The starting design is a 124-residue nanobody that lies against the helices of a Helicobacter tetratricopeptide repeat protein, using both its framework and its CDR loops. All structures and binding effects described here are computed, and none has been measured.

Target sequence: MLVVLKKRVWQVVLLLAMALGVCYANSQAEEYYKMAKSYDENKDYSKALQYYQKAAEMGSANAYTDLGLMYAKGEGVAKDYSKALQYYQKAAEMGSADAYNKLGLMYDMGEGVEQDYS

Starting design: QVKLEESGGGLVQAGGSLRLSCAASERLSDSYRMAWFRQAPGAEREFVAVIRLADGKTYYADSVKGRFTISRDNAKVTVYLQMNNLKREDTAVYFCAVFNFKLTDKDGRLKSYWGQGTQVTVSS

Residues are numbered sequentially along each chain, not by an antibody scheme. The binder's Phe37, Phe47 and Val50 gather around target Tyr100, to which CDR1 Arg33 forms a hydrogen bond. In CDR3, Phe101 rests against target Gln89, Ala92 and Leu103, while Phe99, Leu110 and Ser112 join framework Trp114 around target Tyr107. Each round alters the working design, the best so far.

Round 1 introduces F99Q and F101L in CDR3 and is predicted to impair binding severely. The binder loses the rings that met target Tyr107 and the patch around Leu103. The variant cannot be placed reliably, perhaps because a polar amide and a smaller hydrophobe cover these surfaces poorly.

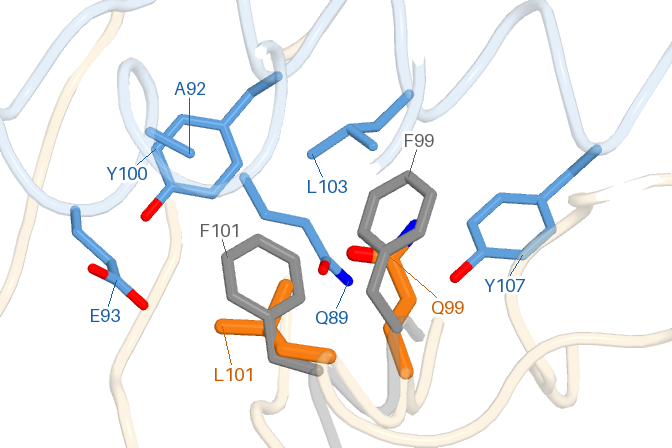
F101L and F99Q near target Gln89, Leu103 and Tyr107, with old side chains gray, new ones orange and target residues blue. These views use one predicted model apiece and draw its polar contacts as dashes; some don't hold up in repeat predictions, and the text doesn't count them.

With V50I and Y59F in CDR2, round 2, the modelled interface deteriorates sharply. The original residues touch target Tyr100 and Gly95, respectively. Adding a methyl group and removing a hydroxyl are modest changes, and no dependable pose emerges to explain the loss.

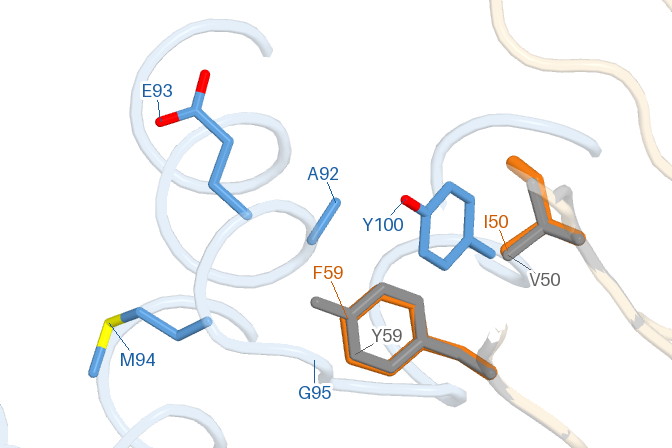
Y59F and V50I near target Gly95 and Tyr100.

Round 3, F99V with L110I, is predicted to impair binding. Both original residues contact target Tyr107, and binder Leu110 also reaches target Leu85 and Gln89. Shortening one side chain while rebranching the other may loosen this cluster, though the variant's placement is uncertain.

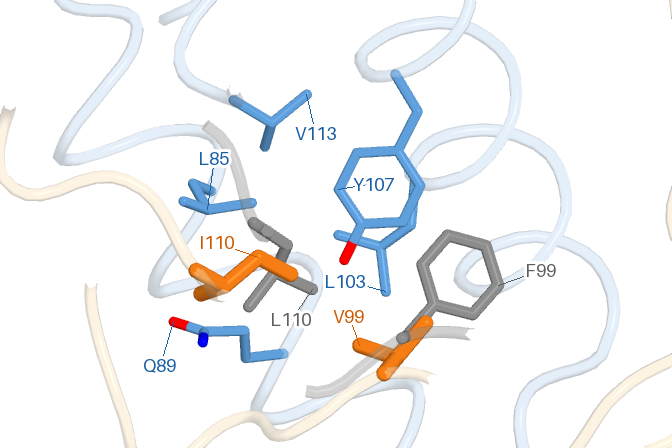
L110I and F99V near target Leu85, Gln89 and Tyr107.

In round 4, L110H and S112T, the modelled interface also deteriorates. Both positions border target Tyr107, and polar histidine may suit neighbouring Leu85 less well than leucine does. The new contacts cannot be established.

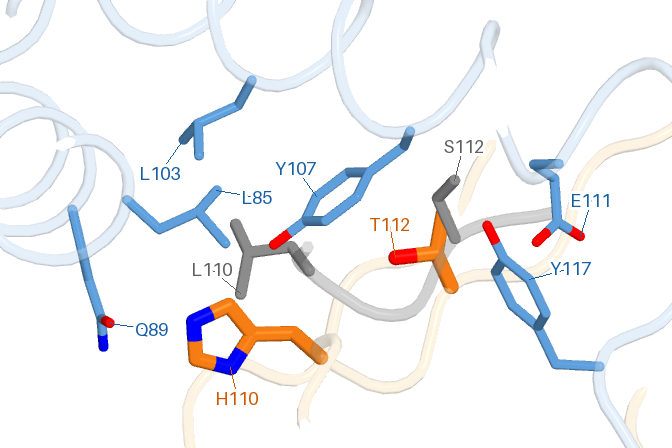
L110H and S112T near target Leu85 and Tyr107.

Round 5 makes D107P and K111V in CDR3 and is predicted to improve binding. Binder Asp107 had no steady contact, whereas the proline's backbone hydrogen-bonds to target Ser82. Binder Lys111 only grazed target Tyr107, but valine lies against Glu114, which also gains a backbone-to-backbone hydrogen bond with binder Leu110. Binder Phe99 and Ser112 loosen from target Tyr107, and Phe101 loses its hydrogen bond. Proline and valine both restrict backbone motion and may favor this new loop arrangement. Both enter the working design.

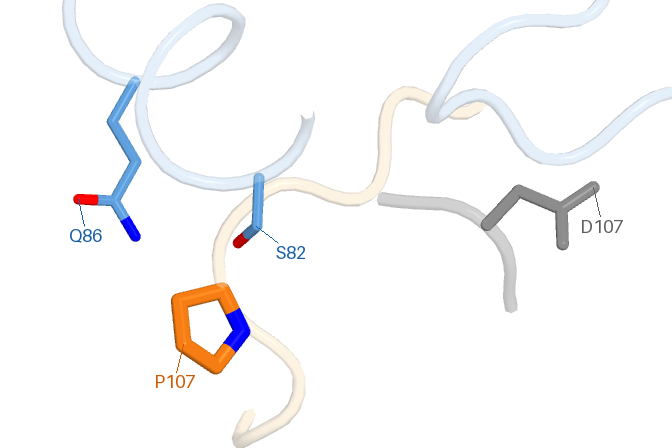
D107P near target Ser82 and Gln86.

G108V and Y113N, in round 6, leave predicted binding essentially unchanged. Valine, like the glycine it replaces, only brushes the target, and asparagine gives up the tyrosine's contact with target Asp116. New contacts from binder Phe99 and Leu110 may compensate. Neither change is kept.

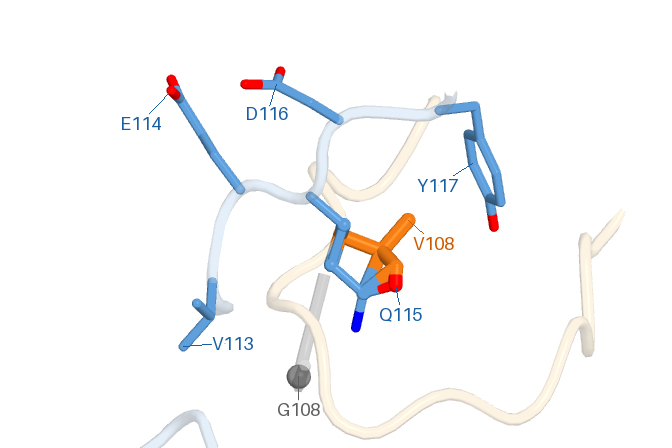
G108V near target Val113 and Glu114.

Round 7 pairs R33E with S112R, and the modelled interface deteriorates. Both residues had only light contacts; now glutamate hydrogen-bonds to target Tyr100 and arginine lies along Tyr107. However, binder Phe101 leaves target Ala92 and binder Trp114 leaves target Gly104, losses that may outweigh the gains.

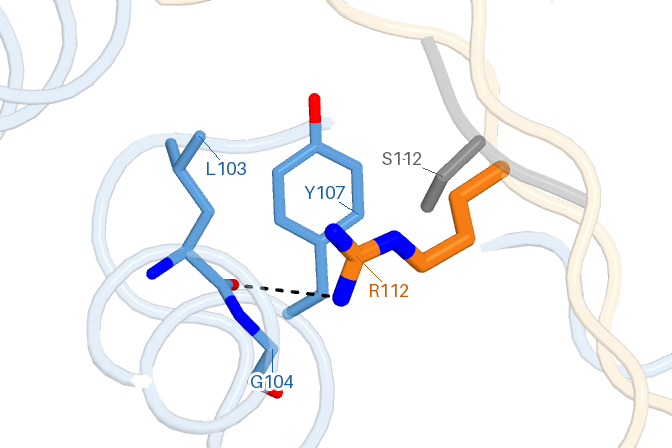
S112R near target Gly104 and Tyr107.

Y59L and G108S, in round 8, are predicted to impair binding greatly. Leucine removes the ring beside target Gly95, and serine limits the flexibility of a CDR3 position that skims target Leu85. Without a trustworthy pose, the cause stays open.

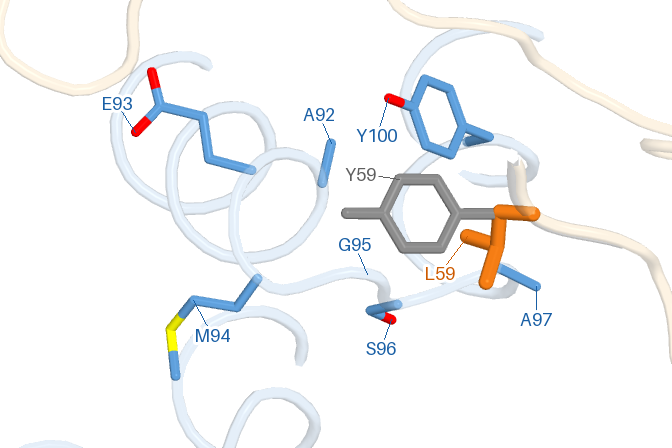
Y59L near target Gly95 and Ala97.

The changes in round 9 are G108D and V111P, and the modelled interface deteriorates markedly. No placement is convincing. Aspartate may bring negative charge too near target Glu114, while proline replaces the valine touching that residue and removes a backbone hydrogen-bond donor.

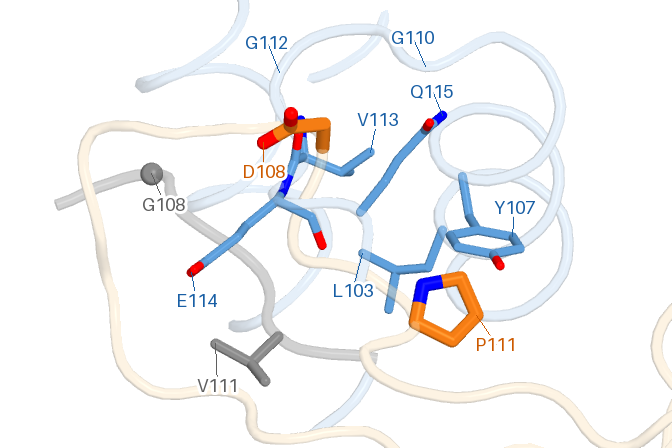
G108D and V111P near target Tyr107 and Glu114.

Round 10, R33L with L103N, is predicted to impair binding substantially. Binder Arg33 lies lightly against target Glu93 and Tyr100, and CDR3 Leu103 grazes target Gln89. Losing a positive charge near the glutamate could matter, but the variant's pose is too uncertain to tell.

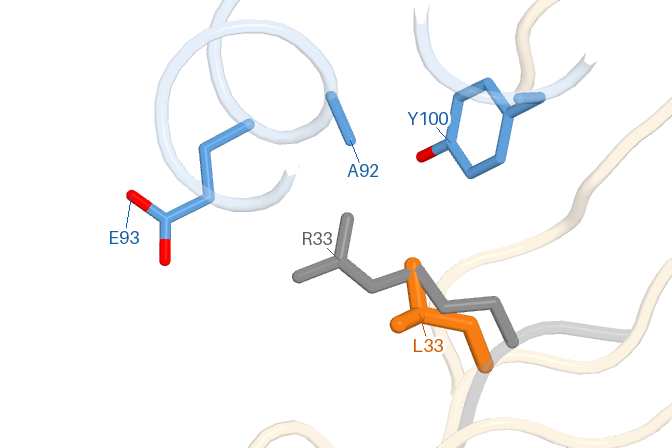
R33L near target Glu93 and Tyr100.

With Y59I and L110I in round 11, the modelled interface improves. Binder Ile59 keeps the contact with target Gly95 and adds Ala97, suggesting that a compact hydrophobe fits beside these small residues. Binder Ile110 holds target Leu85 but gives up Leu103, Val113 and the backbone bond to Glu114. Both changes are carried forward, their separate effects unresolved.

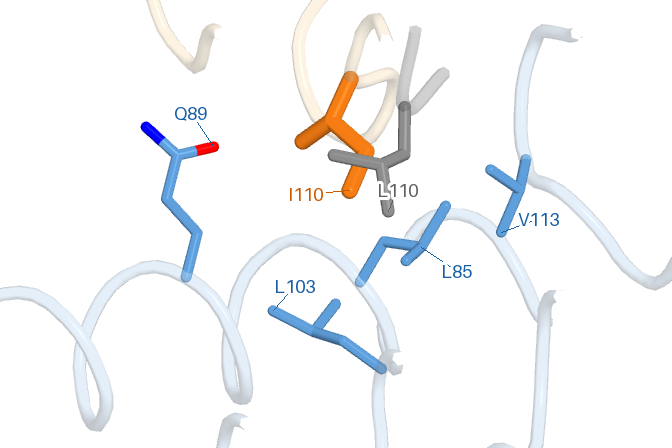
L110I near target Leu85, Leu103 and Val113.

Round 12 tests I59V and F99S, which are predicted to impair binding. Valine retains the isoleucine's contacts and adds target Tyr100, but serine loses the phenylalanine's contact with that ring. The binder shifts, and its Phe101 moves from target Gln89 and Ala92 toward Tyr100 and Tyr107, possibly filling the vacated space.

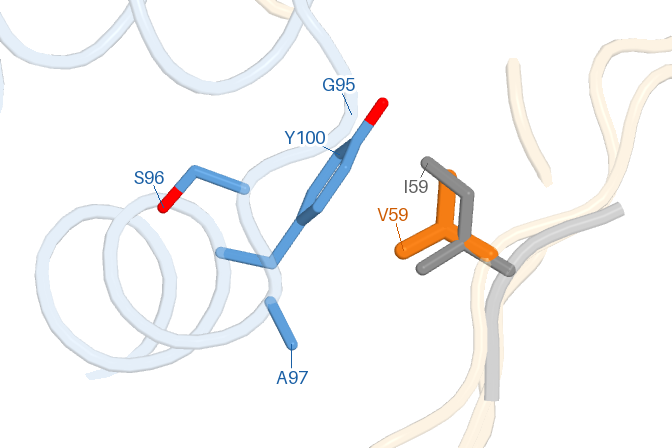
I59V near target Gly95, Ala97 and Tyr100.

After F99N and F101V in round 13, the modelled interface deteriorates steeply. The two rings had covered target Tyr100 and the surface spanning Gln89 to Leu103. Their smaller replacements probably cannot do so, and no reliable pose is found.

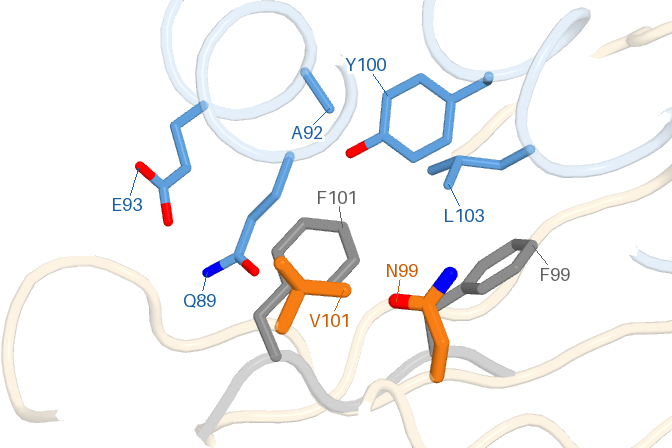
F101V and F99N near target Ala92, Tyr100 and Leu103.

Round 14 combines I59M with F101L and is predicted to impair binding heavily. The binder shifts, with methionine trading target Ala97 for Tyr100. Leucine keeps target Gln89 and Leu103 and gains Tyr100 and a backbone hydrogen bond, but loses Ala92 and Glu93. It may lack the ring's breadth to bridge the two helices.

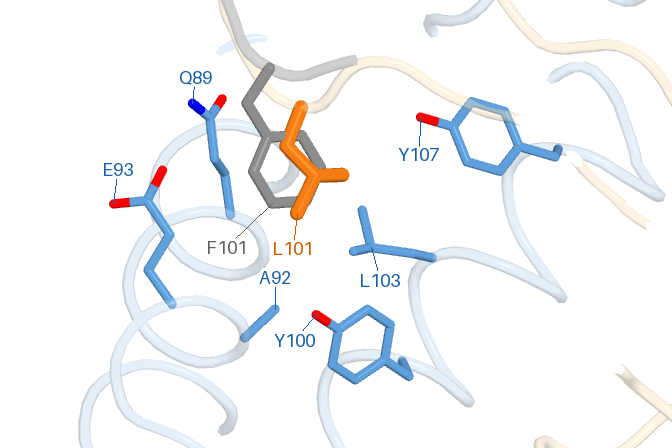
F101L near target Gln89, Ala92 and Leu103.

For F101S and S112D, round 15, the modelled interface deteriorates drastically. Serine removes the ring spanning target Ala92 and Leu103, and aspartate puts negative charge where the binder skirts target Glu114. Either could contribute, as the pose is unresolved.

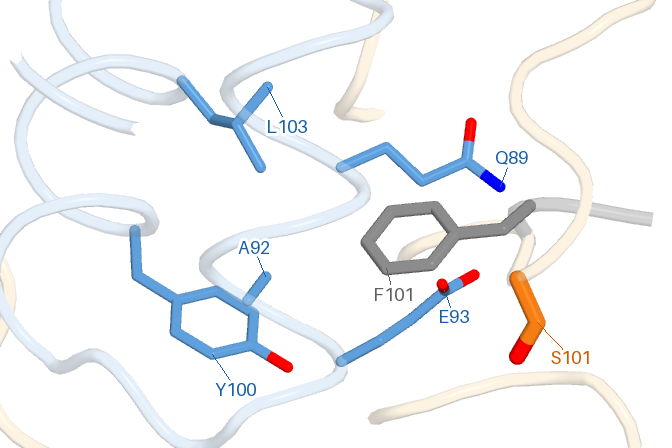
F101S near target Ala92 and Leu103.

Round 16, T104S with I110L, makes no appreciable difference to predicted binding and is not kept. Binder position 104 has no steady contact either way, and leucine meets target Leu85 as isoleucine does. That site appears to accept either isomer.

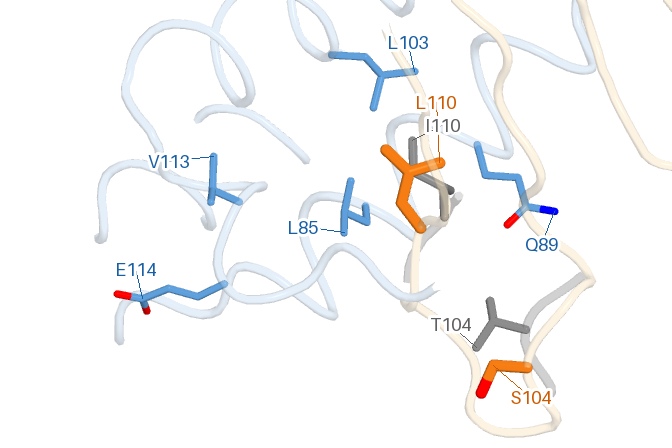
I110L and T104S, with target Leu85 and Gln89.

R33Y and S112R, in round 17, are predicted to impair binding. Tyrosine loses binder Arg33's hydrogen bond to target Tyr100, while the new arginine, like the serine before it, makes only glancing contact. Contacts with target Ala92, Ala97 and Leu105 also lapse, suggesting a looser fit overall.

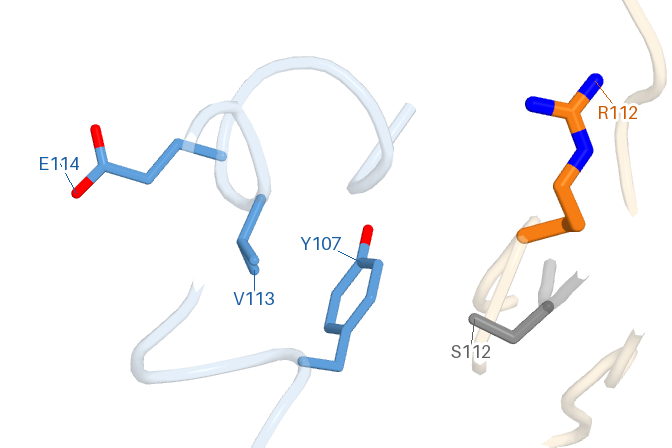
S112R near target Tyr107 and Glu114.

In round 18, R52T and F99L, the modelled interface improves. CDR2 position 52 has no steady contact before or after, and leucine preserves the phenylalanine's contact with target Tyr100. Binder Phe101 now reaches that tyrosine as Phe37 leaves it, and binder Pro107 settles against target Ser82 and Leu85. Leucine may give the loop room while remaining hydrophobic, although its effect is not isolated. Both changes are kept.

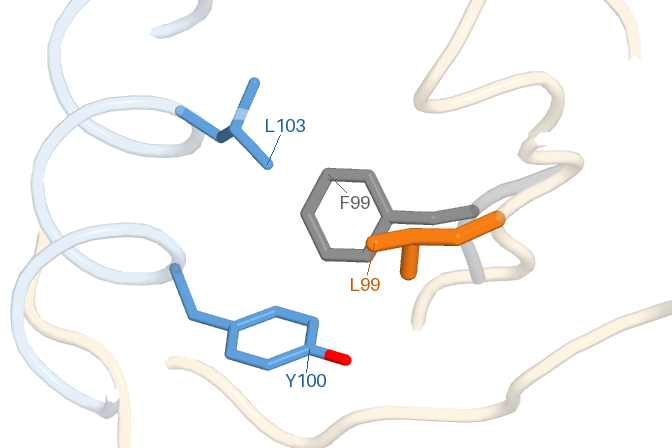
F99L near target Tyr100 and Leu103.

The resulting design is the best overall, carrying R52T, Y59I, F99L, D107P, L110I and K111V. It is predicted to bind far better than the starting design, with moderate confidence in the interface.

Final design: QVKLEESGGGLVQAGGSLRLSCAASERLSDSYRMAWFRQAPGAEREFVAVITLADGKTIYADSVKGRFTISRDNAKVTVYLQMNNLKREDTAVYFCAVLNFKLTDKPGRIVSYWGQGTQVTVSS

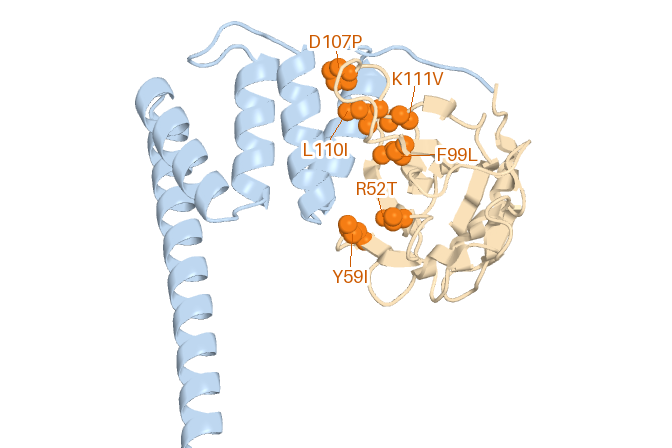
The final complex, with the target pale blue, the binder pale orange and side chains that differ from the start as orange spheres.

The predictions favor a binder that surrounds target Tyr100 with hydrophobic side chains, here Phe47, Val50, Leu99 and Phe101, and offers it a hydrogen bond from Arg33. They favor an aromatic ring at binder position 101 spanning target Gln89, Ala92 and Leu103, isoleucine at 59 beside target Gly95 and Ala97, and leucine or isoleucine at 110 against target Leu85. The favored CDR3, with Pro107 and Val111, makes backbone hydrogen bonds to target Tyr107 and Glu114 and a salt bridge from Arg109 to that glutamate. Framework Trp114 adds contact with target Tyr107.

Because changes come in pairs, the cautions are inferences. The predictions disfavor shrinking binder Phe101, placing small or polar residues at 99, replacing Arg33 or Ser112, and adding acidic side chains near target Glu114.